User: The target is the CS domain of human cytochrome b5 reductase 4: PSYPSYDWFQTDSLVTIAIYTKQKDINLDSIIVDHQNDSFRAETIIKDCLYLIHIGLSHEVQEDFSVRVVESVGKIEIVLQKKENTSWDFLG

The starting design is an 80-residue minibinder: FSHLSLEEQLKVLAQDPNLSPEVRETAQKYRNVDKSDELERAKAASDLLDELRIFAAKNPKYKIYVEAYERNMVFYRRHH

Backbone model:
Amino acid sequence: PSYPSYDWFQTDSLVTIAIYTKQKDINLDSIIVDHQNDSFRAETIIKDCLYLIHIGLSHEVQEDFSVRVVESVGKIEIVLQKKENTSWDFLG
Amino acid sequence: FSHLSLEEQLKVLAQDPNLSPEVRETAQKYRNVDKSDELERAKAASDLLDELRIFAAKNPKYKIYVEAYERNMVFYRRHH
């Protein structure tokens, strides 16, 4: 599997994880997100290559999330909802 | 630039003719997002970071703008 670089940032209630695949042909339907209260896992297959991220989160998140693809940058953004609206010092 | 608040940074980025049209337009779009709409603010913040990085890659003297903006995006971390 490939382990892409990623960034993150936050607002009061949201955490966004930005995953950089360096690929323009990202299929939204191929993205699988699996998380628990304090962990985050995302995977996708692009051109038969598995991209994987697995992070132990520093704080808990709610079940709902959203995903968007920014094809021009080769980026997948996943937005998680904080369980408590506190500022995170680090992602995990 | 580094001492400016986020709103001041966005105003500078939206109005500076030395920056690319993509940076200026994206900064102005972010300024226009309703402050109560956290999801749209997050998207706009991320879109501006993308455009700033693209511009700074071609114009290295502006890399300090990227760093300063990243600090105002709160707790930004890059992992390789």

How does it sit on the target?

Advisor: All structures and binding outcomes here are computed predictions, not measurements. The binder's third helix lies across the target's strands. Its S46 hydrogen-bonds to target K75 and E77, while its D47 and D50 form salt bridges with target R68 and K75. On either side, binder E38 reaches the target's T11–S13 loop and binder R53 meets target D7 and Y20. The fourth helix and tail run along target Y6 to Q10.

User: What happens in a round combining K43→D, S46→N and R77→F?

Advisor: Together they are predicted to be very harmful. In the starting design, binder K43 touches target R68, binder S46 bonds to target K75 and E77, and the tail's R77 rests on target F90. The variant has no reliable placement, so its contacts cannot be read, and no single swap can be blamed. The starting design remains the baseline.

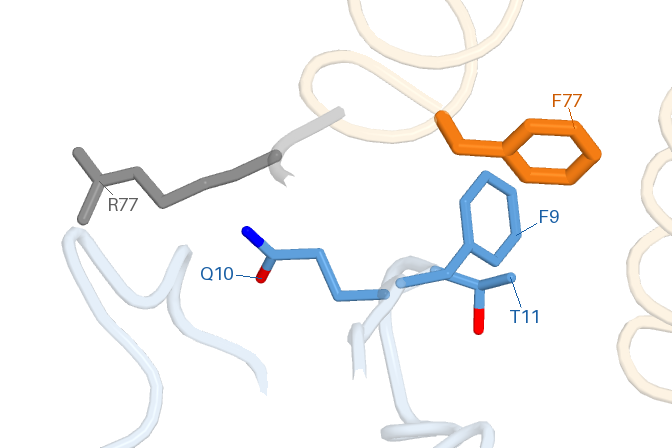
R77→F near target F9, Q10 and T11, with the old binder overlaid on the new pose, the old side chain gray, the new one orange and target residues blue. Each close-up shows one of several predicted models, with close polar atoms joined by dashes; the text follows the consensus of the predictions, so the two can differ.

User: What about H79→F, in the tail?

Advisor: This is predicted to be harmless but no gain, so the baseline stays. Binder H79 lies against target Y6 and pairs with it backbone to backbone, whereas phenylalanine finds no lasting partner. The binder shifts, losing its R78 salt bridge to target D7 and adding contacts around target T11 to L14, which may compensate.

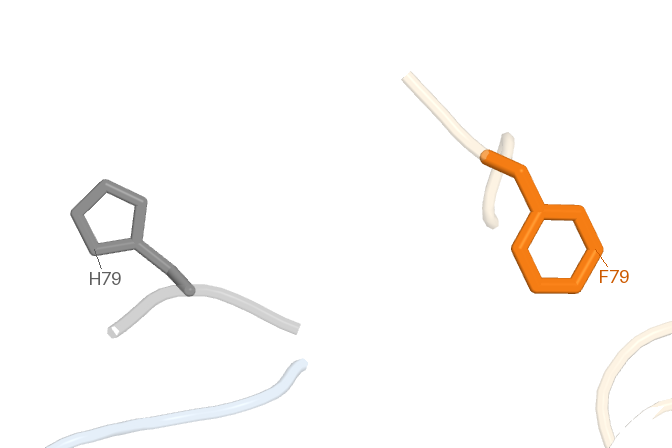
H79→F, with the old binder overlaid on the new pose and no target residue near enough to draw.

User: And E40→A, K43→F and V74→K together?

Advisor: The trio is expected to enhance affinity and becomes the baseline. On the third helix, F43 keeps lysine's contacts with target R68 and also reaches hydrophobic V79, while position 40 has no stable contact before or after. On the fourth, K74 trades valine's contact with target Q10 for a salt bridge to D7, which loses its bridges to binder R53 and R78 as the pose moves. The round does not isolate which swap helps.

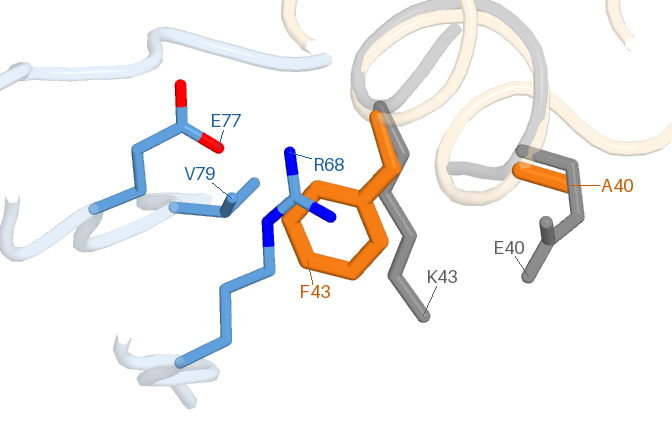
K43→F and E40→A, with target R68, E77 and V79.

User: What does F43→E do from there?

Advisor: Predicted affinity hardly changes, and F43 stays. Glutamate gives up target V79 but still lies against target R68 and keeps the backbone hydrogen bond to it. The aromatic ring therefore seems dispensable.

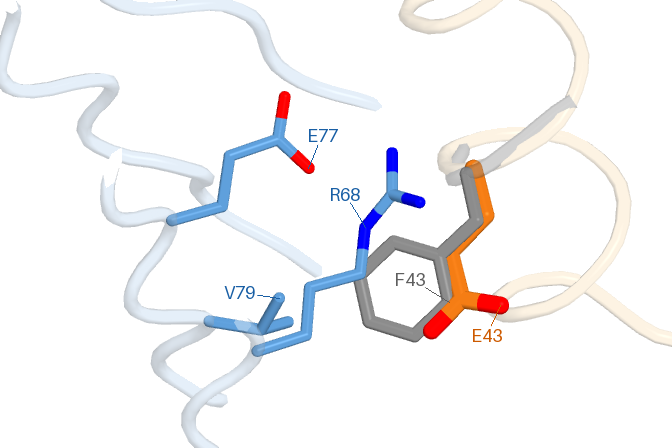
F43→E, with target R68, E77 and V79.

User: How does the neighbouring swap, A42→Y, fare?

Advisor: It is expected to reduce affinity, so alanine stays. Binder A42 only grazes target F9, T11 and T16. Tyrosine presses against target F9, T16 and E77 and hydrogen-bonds to the latter two, but the binder moves, and its S46 leaves target F9. The large ring may win its own contacts at its neighbours' expense.

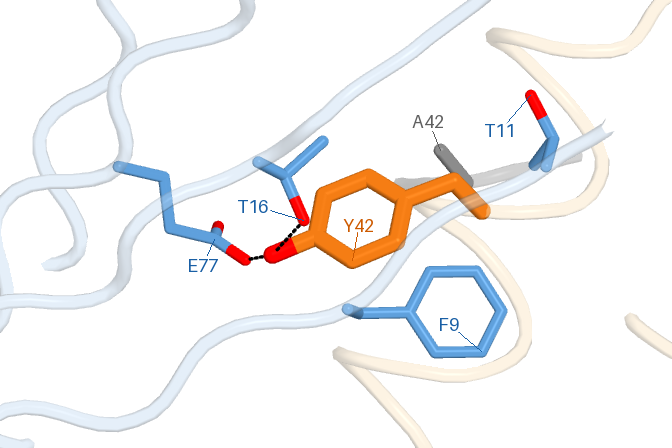
A42→Y, with target F9, T11, T16 and E77.

User: And D50→Y, farther along that helix?

Advisor: The swap is predicted to be strongly harmful and is dropped. Both side chains touch target V73, but only aspartate can form the salt bridge with target K75. The pose changes too, and binder E38 loses hydrogen bonds to the target's T11–S13 loop. The lost charge, the added bulk or both could be responsible.

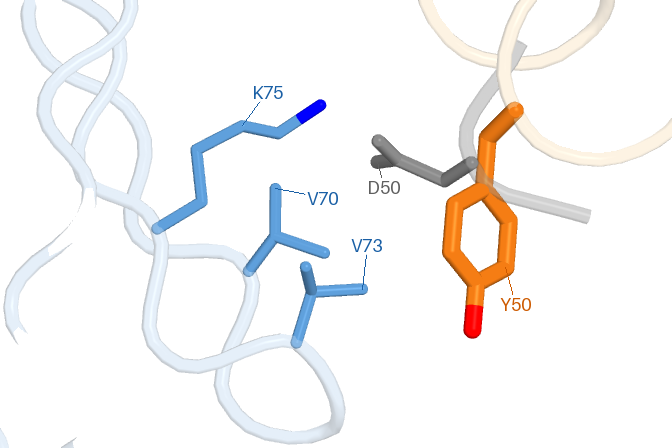
D50→Y, with target V70, V73 and K75.

User: What comes of F43→L?

Advisor: Leucine is expected to reduce affinity, leaving the baseline unchanged. It holds on to target R68 but misses V79, and in the shifted pose binder K74 loses its bridge to target D7. Glutamate also misses V79 without penalty, so that gap alone is an unlikely cause.

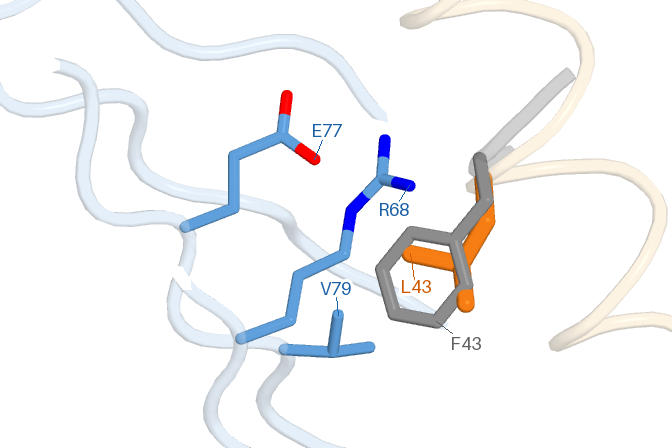
F43→L, with target R68, E77 and V79.

User: What about R53→F, also on the third helix?

Advisor: It is predicted to be harmful, and arginine is kept. Binder R53 donates a hydrogen bond to target Y20. Phenylalanine cannot, and it settles against nothing on the target. The binder repositions and loses bonds at its E38, suggesting that arginine helps hold the whole helix in place.

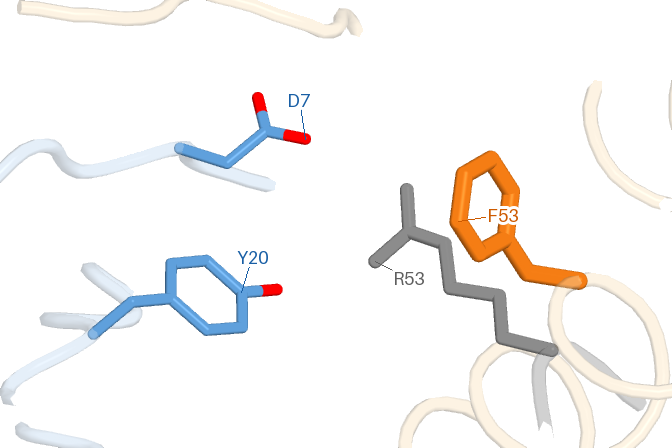
R53→F, with target D7 and Y20.

User: How does F43→Q compare with the baseline?

Advisor: Glutamine is predicted to be harmless, with no advantage, so F43 remains. It keeps the contacts with target R68 and loses V79, and the bridge from binder K74 to target D7 breaks. These changes closely resemble leucine's, so the contacts do not explain why the two fare differently.

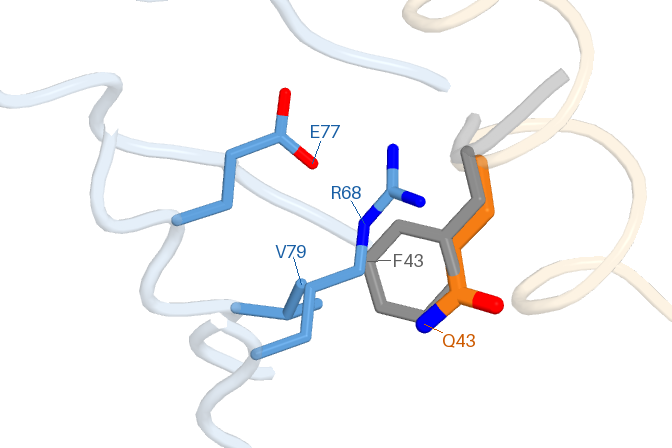
F43→Q, with target R68, E77 and V79.

User: And A42→W?

Advisor: Tryptophan is expected to reduce affinity sharply and is not kept. Where alanine makes only glancing contact, it leans on target F9, T16 and E77, without tyrosine's hydrogen bonds. The binder is displaced, parting its S46 from target F9 and its R53 from target Y20. The space probably cannot take a large ring.

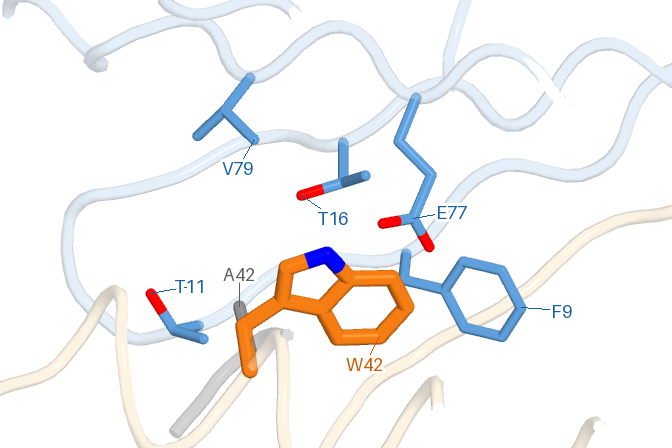
A42→W, with target F9, T11, T16, E77 and V79.

User: What does R53→M give?

Advisor: A large drop in affinity is predicted, so the baseline holds. Methionine is long and flexible but lacks arginine's charge and its means of bonding to target Y20. No dependable pose emerges, so contacts cannot show why the penalty exceeds phenylalanine's.

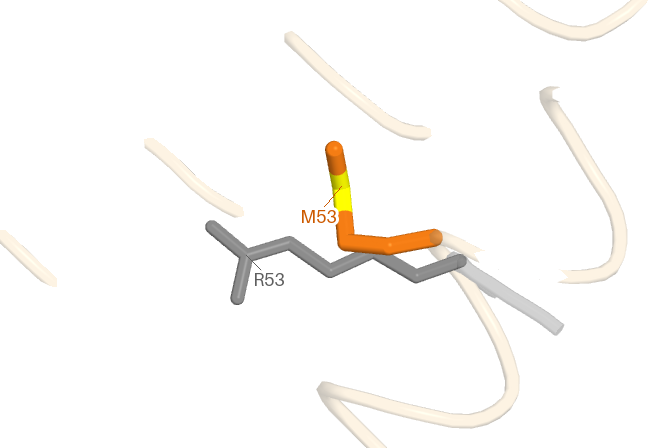
R53→M, with the old binder overlaid on the new pose and no target residue near enough to draw.

User: What about a round with E38→I, R53→H and K74→T?

Advisor: The combination is predicted to be harmful, and none of it carries forward. Binder I38 still touches target L14 but lacks glutamate's hydrogen bonds to T11 and S13. Binder H53 loses target Y20, and binder T74 exchanges the bridge with target D7 for a bond to the backbone of Q10. The binder shifts and its F75 gains contacts along target D7 to F9. Lost polar contacts may outweigh these gains, but the swaps' effects cannot be separated.

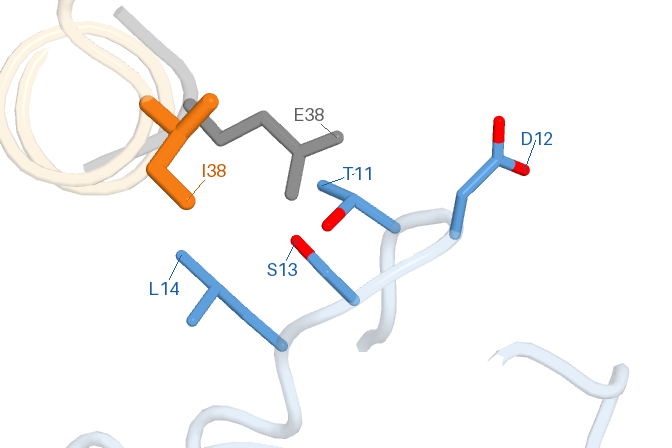
E38→I, with target T11, D12, S13 and L14.

User: And A42→V?

Advisor: Valine is expected to enhance affinity slightly and joins the baseline. It turns alanine's light touch on target F9 and T16 into proper packing, with the other contacts unchanged. Set beside tyrosine and tryptophan, it suggests room for a small hydrophobic addition that leaves the helix in place.

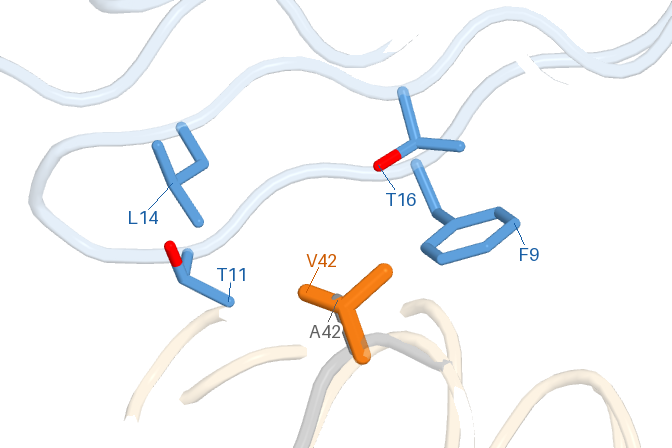
A42→V, with target F9, T11, L14 and T16.

User: What does Y76→L do in the tail?

Advisor: It is predicted to be helpful and is carried forward. Binder Y76 rests on target T11, whereas leucine touches both F9 and T11 and forms a backbone-to-backbone hydrogen bond with target Q10. Binder K74 also gains bonds to the backbone of target W8 and Q10, though binder F43 loses its bond to target R68. The smaller side chain may let this stretch lie closer along the target's strand.

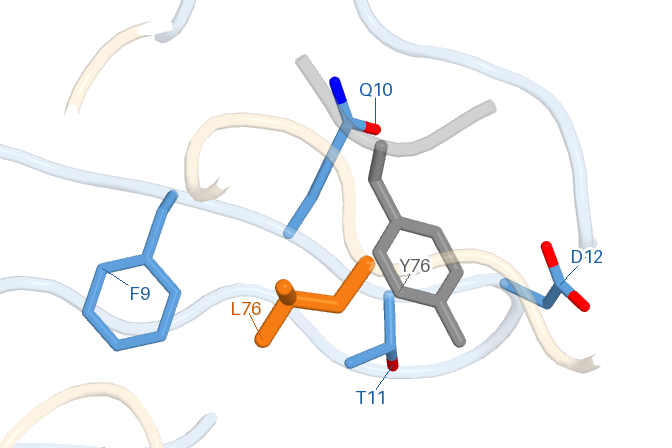
Y76→L, with target F9, Q10, T11 and D12.

User: How about S46→R, on the third helix?

Advisor: Arginine is expected to reduce affinity greatly, so serine stays. Binder S46 sits against target F9 and hydrogen-bonds to both K75 and E77. Arginine keeps F9, forms a salt bridge with E77 and bonds to target Y20, but brings its positive charge close to K75. Meanwhile binder R53 loses target Y20, and binder V42 loses target T16. Repulsion and crowding probably outweigh the new bonds.

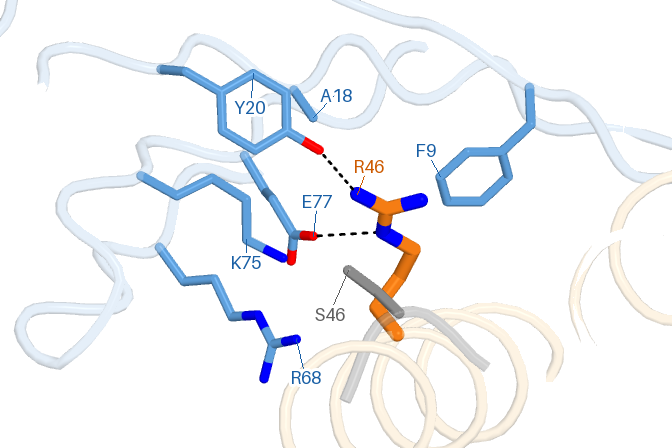
S46→R, with target F9, Y20, R68, K75 and E77.

User: Which design comes out best overall?

Advisor: The one carrying E40→A, A42→V, K43→F, V74→K and Y76→L is predicted to bind far better than the start, with a confidently modelled interface: FSHLSLEEQLKVLAQDPNLSPEVRETAQKYRNVDKSDELARVFAASDLLDELRIFAAKNPKYKIYVEAYERNMKFLRRHH

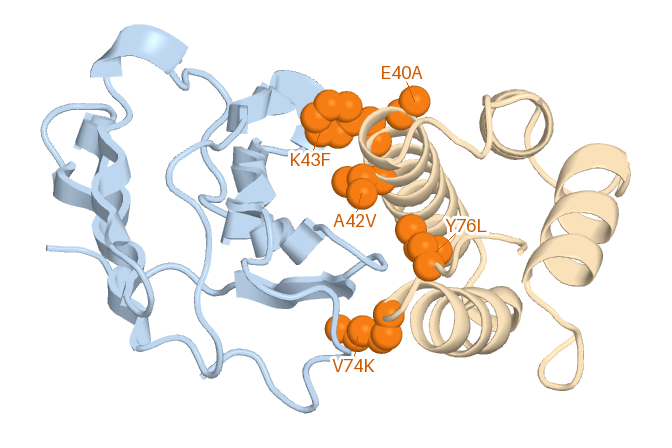
The whole final complex, with the target pale blue, the binder pale orange and side chains that differ from the start as orange spheres.

User: What does this target want from a binder?

Advisor: The predictions favor a helix that matches the charged and polar groups on the target's strands: a small hydrogen-bonding serine at 46 for target K75 and E77, aspartate at 50 for target K75, and arginine at 53 for target Y20. Binder E38 bonds to the target's T11–S13 loop and binder D47 pairs with target R68, though neither is tested alone.

Around target F9, they favor modest hydrophobic side chains, valine at binder position 42 and leucine at 76, with the backbones of binder K74 and L76 pairing with target Q10. Binder position 43 is more permissive, taking phenylalanine, glutamate or glutamine about equally, though leucine does less well.

They disfavor large rings at binder position 42, arginine at 46, tyrosine at 50 and hydrophobic replacements at 53. New contacts at one position seem to count for little when they unsettle the rest of the interface.